A lysine on one strand of the target, an IS110 family transposase, lay at the centre of the binding site, where all three CDR loops of the starting nanobody reached it. Beside it ran a helix presenting valine and leucine side chains. All structures and outcomes described here were computed, so the rankings reflect predictions and not measured affinities.

Target sequence: MKEKNRLPLNAFFVGIDIASRIHVISALDFNQQFFIKMKPVENTQEGAVLLESLIVDVLTANHQFKYVVIGMESTGFYGVHLANFLSSSELLTPFSVRVYCLNPKEVKKLQEILQ

Starting nanobody: QVQLVESGGGLVQAGGSLRLSCAASRSDISLYILGWYRQAPGKQRELVADIFLSGLTFYADSVKGRFTIARDNAKNTAYLQMNSLKPEDTAVYYCNAQPLRPSSDDLWGQGTQVTVSS

Computed backbone of the complex, before any changes:
């Protein structure tokens, strides 16, 4: 029997709907309780800083989180700069940040992991 | 029941300005993402602007450069400065506060009417 990947109970999950100009952010814990609900950010450096700051604000207010898992759904390269920015964030490094850039085929794999 | 109260709406001619205020009476807004939404007759409520705990902002394309959202946590108040108003800005404007805590509902005001005449 294959061993299933298990979501860490102390992970903060960030979902990003990637688009050419505006990304939409939602974030939740293992119990699927929302901490960020459908917030738009621009596909710019300013928008990337805003998103980083928002994640840090949640983590600072909620000390139970030890890990950050970020999933981005995109069919193109619009999210590459944001993915690189988040992956290299010094503020998120202590949380062992992991960023997944997904196309529609890979979204199905992520859904299987979350089940 | 209502924890947010909007004020500052009214009738203004195109090109004019208004400043909306949103006073919180029972909640500490310093722990919330603050936003302004608007709803015109027969349309869905739409996001106008957000201001985050950091002070960073997001604006809808239709208002960018004309509207400015601000927060004053000491006065427990959010503001929307609306300049260069257009008839298309006519709507009921709602203040929103979104918590960063689990299982907490957003706080909503009851709305204030803004009417921009041509």
């Amino acid at each position: 029997m294959k061993e299933k990947n298990r979501l860490p109970l102390n992970a903060f999950f960030v979902g990003i709907d990637i688009a050419s100009r505006i990304h939409v952010i939602s974030a939740l814990d293992f119990n699927q309780q929302f901490f960020i609900k459908m917030k738009p950010v621009e596909n710019t450096q300013e928008g990337a800083v805003l998103l980083e700051s928002l994640i840090v604000d949640v983590l600072t207010a909620n000390h139970q989180f030890k890990y950050v898992v970020i999933g981005m759904e995109s069919t193109g390269f619009y999210g590459v700069h944001l993915a690189n920015f988040l992956s290299s964030s010094e503020l998120l490094t202590p949380f062992s940040v992991r960023v997944y850039c997904l196309n529609p085929k890979e979204v199905k794999k992520l859904q299987e992991i979350l089940q | 029941q209502v924890q947010l109260v909007e004020s500052g709406g009214g009738l203004v001619q195109a090109g004019g300005s208004l400043r909306l205020s949103c006073a919180a009476s029972r909640s500490d807004i310093s722990l919330y993402i603050l936003g302004w939404y608007r709803q015109a007759p027969g349309k869905q409520r739409e996001l106008v602007a957000d201001i985050f705990l950091s002070g960073l902002t997001f604006y809808a394309d239709s208002v960018k450069g004309r509207f400015t959202i601000a927060r004053d946590n000491a006065k427990n108040t959010a503001y929307l400065q609306m300049n260069s108003l257009k008839p298309e800005d006519t709507a009921v404007y709602y203040c929103n506060a979104q918590p960063l805590r689990p299982s907490s509902d957003d706080l909503w005001g009851q709305g204030t009417q803004v009417t921009v005449s041509s």

Residues are numbered sequentially along each chain, not by an antibody scheme, and the central lysine is target Lys39. Each variant was compared with its parent sequence, the best design up to that point. Edits always refer to the binder.

## Ile33Val

The CDR1 edit Ile33Val ranked far lower than the starting design. Isoleucine had rested against target Lys39, whereas valine only grazed Lys39 and Leu54, and binder Phe58 lost contact with target Glu42. Valine is one carbon shorter and probably left this space underfilled.

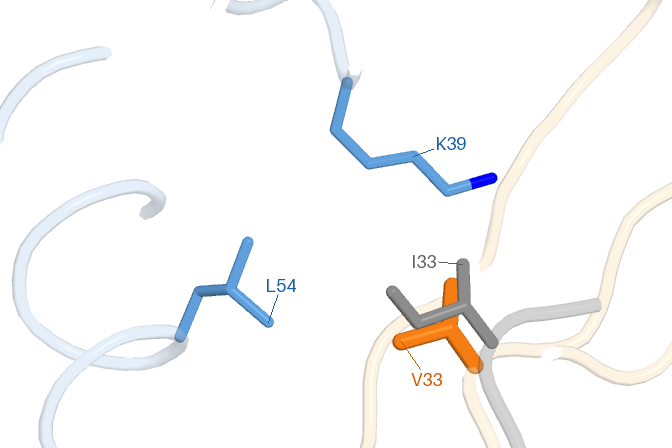
Ile33Val is shown with the old side chain in gray, the new one in orange and target Lys39 and Leu54 in blue. Only one of the repeated predictions is pictured each time, with dashes for its possible hydrogen bonds; the text goes by what most predictions agree on, which may be fewer bonds.

## Asp50Tyr

With Asp50Tyr in CDR2, the modelled interaction became much weaker. Aspartate had formed a salt bridge with target Lys39, and the tyrosine variant could not be placed reliably. The large ring may not have fitted, although no dependable contacts were available to confirm this.

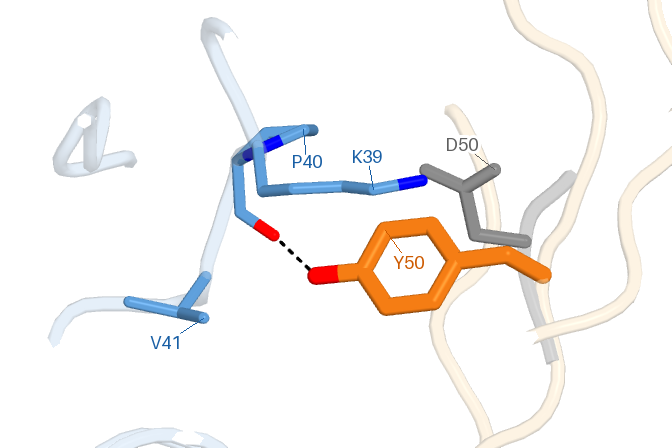
Asp50Tyr is shown with target Lys39, Pro40 and Val41.

## Leu56Lys

Leu56Lys, also in CDR2, lowered the ranking sharply. Leucine had lain against Val49 and Leu50 on the target helix, and lysine kept those contacts while also reaching Ser53. The likely cost was bringing a charge onto a nonpolar patch with no acidic partner.

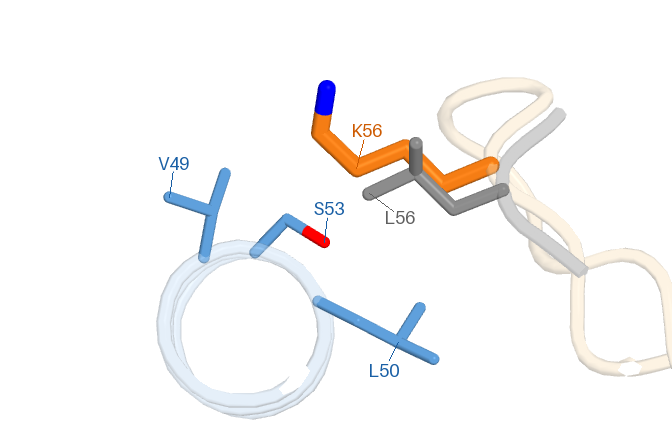
Leu56Lys appears beside target Val49, Leu50 and Ser53.

## Leu53Phe

The CDR2 variant Leu53Phe ranked far below the parent sequence. Leucine had contacted Asp57 on the target helix, but with phenylalanine the complex became uncertain. A rigid aromatic ring may have been too bulky for this polar spot.

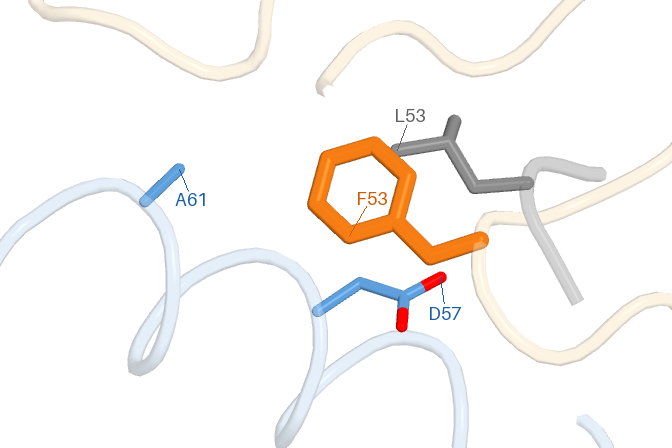
Leu53Phe is drawn with target Asp57 and Ala61.

## Leu34Ile and Asp50Ile

Together, Leu34Ile and Asp50Ile ranked higher, and both were carried forward. Binder position 34, in CDR1, had no consistent target contact before or after. Position 50 exchanged its salt bridge with target Lys39 for nonpolar contact with Pro40, and binder Gln98 gained a hydrogen bond to the backbone of target Phe35.

Isoleucine suits the hydrocarbon ring of proline, and an exposed salt bridge often contributes little because both charges must shed water. This offered a plausible explanation, but neither edit was tested alone, so the gain belonged to the pair.

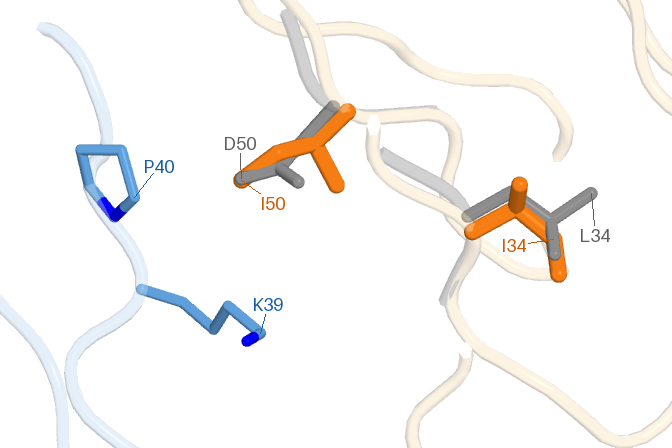
Leu34Ile and Asp50Ile are shown with target Lys39 and Pro40.

## Leu53Asn

Leu53Asn weakened the modelled interaction relative to the new parent sequence. Leucine now only brushed target Asp57, as did asparagine, while binder Leu100 in CDR3 lost contact with target Val58. The contacts at the edited position did not explain the decline.

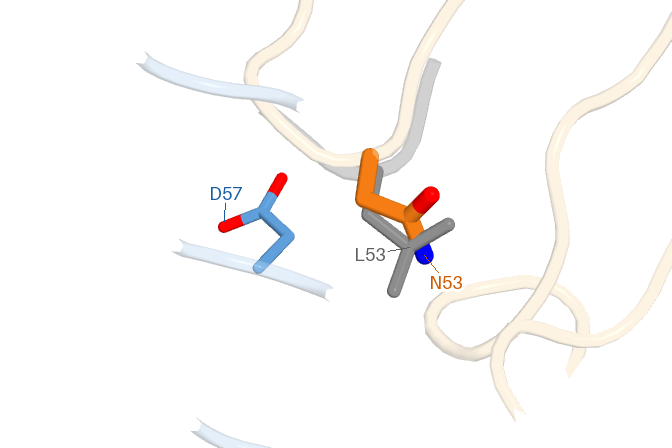
Leu53Asn appears with target Asp57.

## Leu56Val and Phe58Asp

Combining Leu56Val with Phe58Asp gave a much lower ranking. In the parent sequence, Leu56 covered target Val49 and Leu50, while Phe58, also in CDR2, spanned target Ile22, Pro40 and Glu42 on the strands. The variant had no reliable binding geometry, perhaps because it withdrew nonpolar surface from both patches.

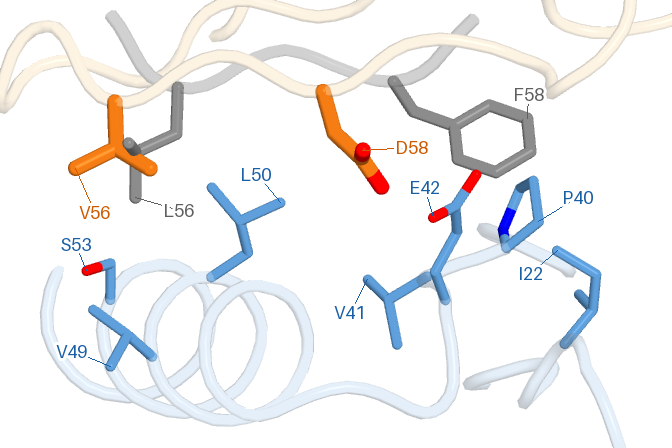
Leu56Val and Phe58Asp are drawn with target residues including Ile22, Pro40, Glu42, Val49 and Leu50.

## Phe52Tyr and Phe58Asp

The pair Phe52Tyr and Phe58Asp made the modelled interaction far weaker. Phe52 in CDR2 had bridged strand and helix by touching target Lys39, Leu50 and Leu54. With both phenylalanines replaced by more polar residues, the binder could not be positioned with confidence, and this variant alone could not separate their effects.

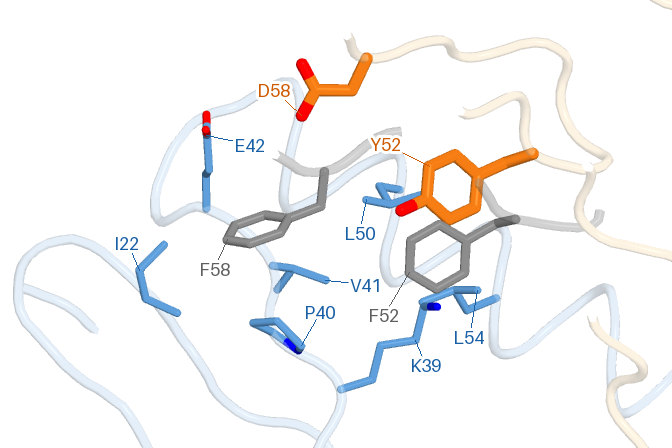
Phe52Tyr and Phe58Asp appear with target residues including Ile22, Lys39, Pro40, Glu42, Leu50 and Leu54.

## Phe52Tyr and Leu56Val

A variant carrying Phe52Tyr and Leu56Val ranked far lower. Tyrosine retained the contacts of phenylalanine and added a hydrogen bond to the backbone of target Pro40, but valine reached only target Leu50 and no longer Val49. Binder Lys64 also came close to the similarly charged target Arg21, and binder Ser104 lost its backbone hydrogen bond to target Lys37. The new hydrogen bond evidently did not compensate.

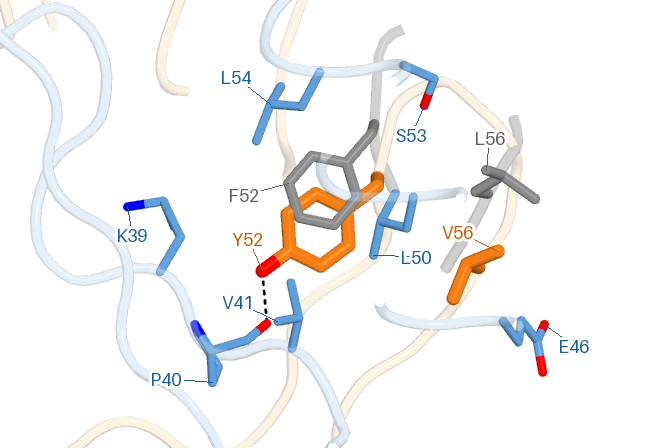
Phe52Tyr and Leu56Val are shown with target residues including Lys39, Pro40, Leu50 and Leu54.

## Phe52Tyr and Ser54Thr

When Phe52Tyr was paired with Ser54Thr, the modelled interaction weakened greatly. Tyrosine again bonded to the backbone of target Pro40. Serine, in CDR2, had skimmed target Ser53 and Asp57, and threonine made similarly faint contact with Leu50 and Ser53. Binder Lys64 again approached target Arg21, the bond from binder Ser104 was lost, and binder Phe58 parted from target Glu42, suggesting a shift across the interface.

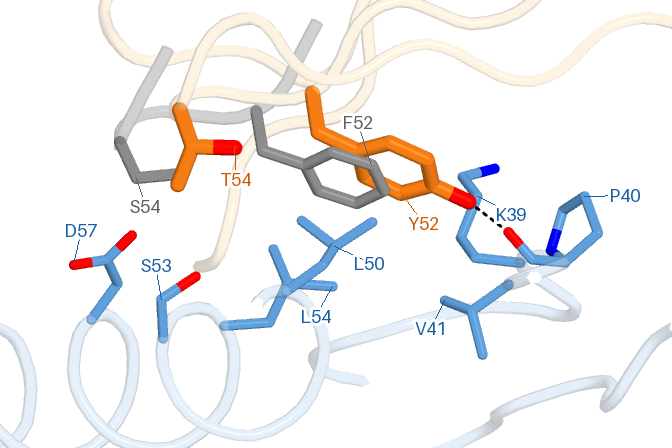
Phe52Tyr and Ser54Thr are drawn with target residues including Lys39, Pro40, Leu50, Ser53, Leu54 and Asp57.

## Phe52Tyr

On its own, Phe52Tyr ranked lower, though by less than the pairs containing it. Tyrosine stayed against target Leu50 and Leu54 but left Lys39 and formed no hydrogen bond to Pro40. Binder Ser104 again lost its bond to target Lys37. The added hydroxyl was probably awkward to accommodate beside the leucines.

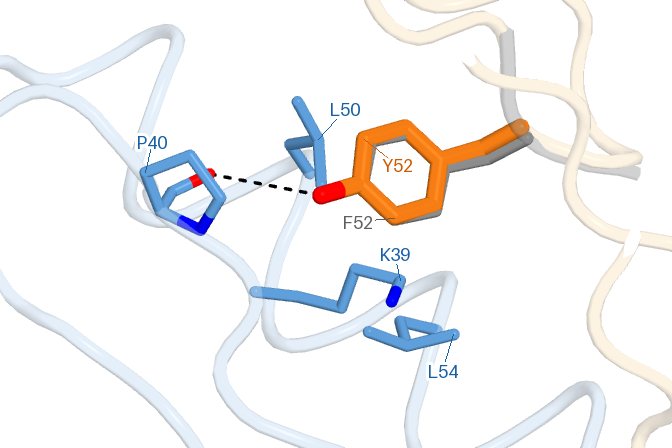
Phe52Tyr appears with target Lys39, Pro40, Leu50 and Leu54.

## Phe58Asp

Phe58Asp alone was enough to make the modelled interaction far weaker. The ring that had covered target Ile22, Pro40 and Glu42 was gone, and no dependable arrangement emerged. Aspartate presumably left nonpolar surface uncovered and put a negative charge near Glu42. This edit could account for the decline of both pairs that included it.

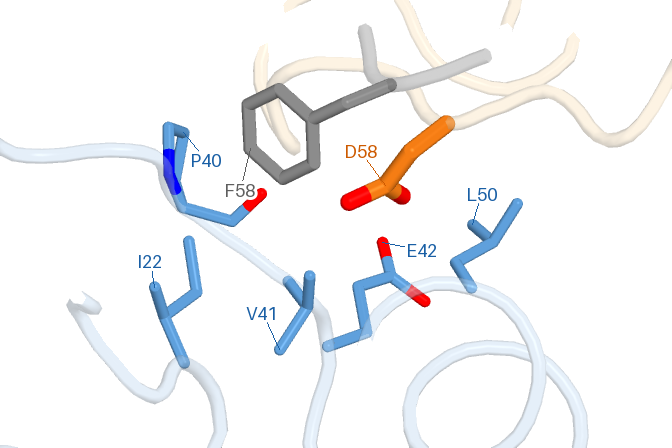
Phe58Asp is shown with target Ile22, Pro40, Val41, Glu42 and Leu50.

## Ser54Thr

The single edit Ser54Thr ranked far below the parent sequence. Serine had made only marginal contact with target Ser53 and Asp57, yet threonine left the binder's placement uncertain. The contacts did not explain so large an effect, although a branched side chain might have disturbed the CDR2 turn.

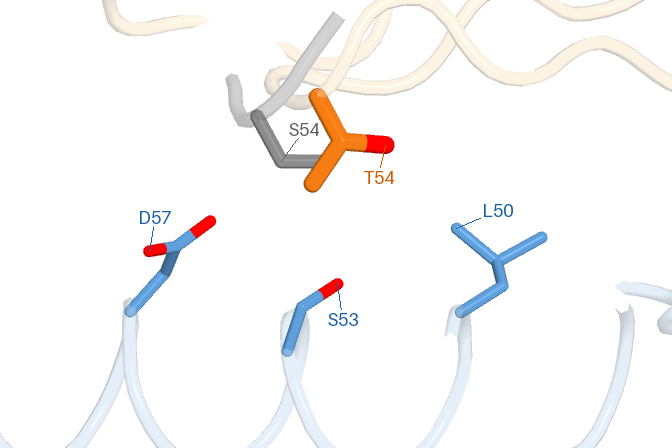
Ser54Thr is drawn beside target Leu50, Ser53 and Asp57.

## Leu56Val

Tested separately, Leu56Val greatly weakened the modelled interaction. Valine kept contact with target Leu50 but fell short of Val49. Together with the earlier lysine variant, this suggested that position 56 needed both the reach and the nonpolar character of leucine.

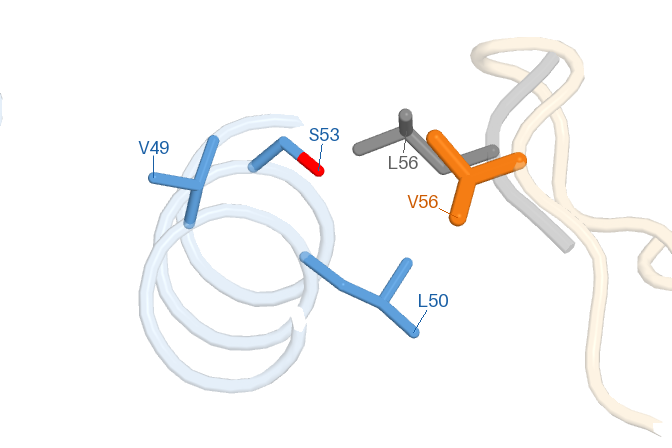
Leu56Val appears with target Val49, Leu50 and Ser53.

## Phe52Ile

Phe52Ile ranked higher and became part of the parent sequence. Isoleucine gave up target Lys39, kept Leu50 and Leu54, and added Ser53. Nearby, binder Ile33 gained contact with target Leu54, binder Leu53 settled against target Asp57, and binder Ser54 formed a hydrogen bond with target Ser53.

The smaller aliphatic side chain may have let CDR1 and CDR2 sit closer to the helix. Binder Leu100 lost target Val58 and binder Ser104 lost its bond to target Lys37, so those losses alone were unlikely to explain the earlier declines.

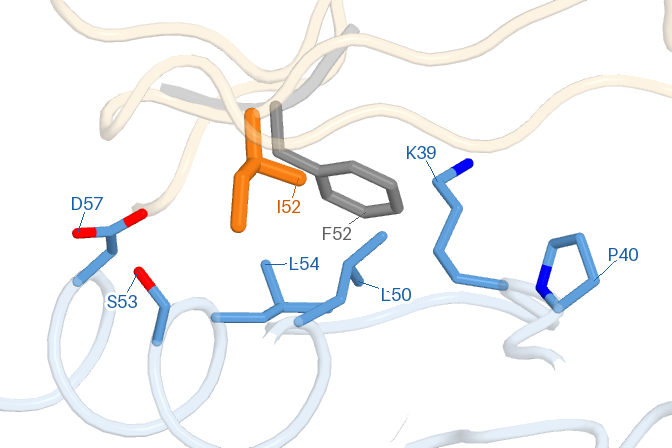
Phe52Ile is shown with target Lys39, Pro40, Leu50, Ser53, Leu54 and Asp57.

## Leu53Asn alongside Ile52

Repeated in the parent sequence containing Ile52, Leu53Asn strengthened the modelled interaction and was retained. Asparagine touched target Asp57 more lightly than leucine had. Binder Ile50 gained contact with target Lys39, while binder Ser54 lost its hydrogen bond to target Ser53.

These changes did not clearly explain the gain. The same edit had ranked lower next to Phe52, so its effect depended on the neighbouring residue, possibly through the way the loop was seated.

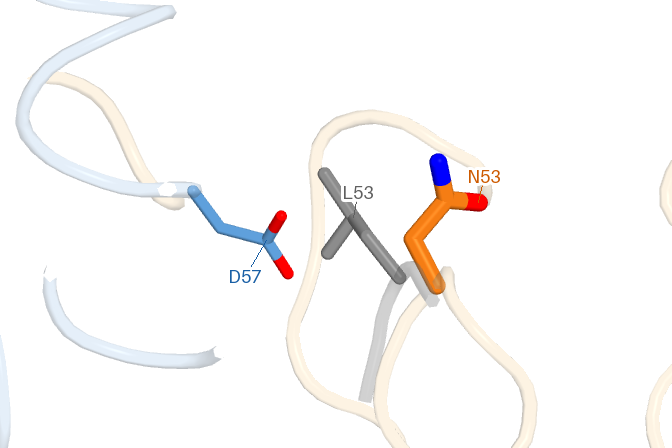
Leu53Asn is drawn next to target Asp57.

## Final design and target preferences

The best design overall carried Leu34Ile, Asp50Ile, Phe52Ile and Leu53Asn. It ranked far higher than the starting nanobody, and its interface was predicted with confidence.

Final nanobody: QVQLVESGGGLVQAGGSLRLSCAASRSDISLYIIGWYRQAPGKQRELVAIIINSGLTFYADSVKGRFTIARDNAKNTAYLQMNSLKPEDTAVYYCNAQPLRPSSDDLWGQGTQVTVSS

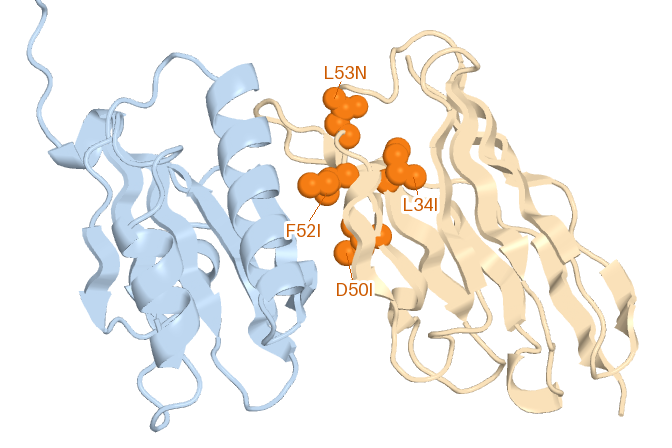
The whole final complex is shown with the target in pale blue, the binder in pale orange and the side chains that differ from the start as orange spheres.

The predictions favored a closely fitted nonpolar surface spanning the target's strands and helix. Isoleucine suited binder position 33 against target Lys39 and Leu54, position 50 against Lys39 and Pro40 (introduced together with Ile34), and position 52 against Leu50, Ser53 and Leu54. Position 56 did best with leucine over target Val49 and Leu50, and position 58 with phenylalanine over Ile22, Pro40, Val41 and Glu42. Serine was preferred at binder position 54, and asparagine at 53 only once Ile52 was present.

Polar contacts surrounded this core, although no edit tested them directly. Binder Asp61, Lys64 and Asp106 formed salt bridges with target Arg21, Glu42 and Lys37, respectively, and binder Gln98 hydrogen-bonded to target Lys39 and the backbone of Phe35 and Lys37.

The predictions disfavored shortening binder positions 33 or 56 to valine, placing lysine at 56 or aspartate at 58, and adding bulk through tyrosine at 50 or 52, phenylalanine at 53 or threonine at 54.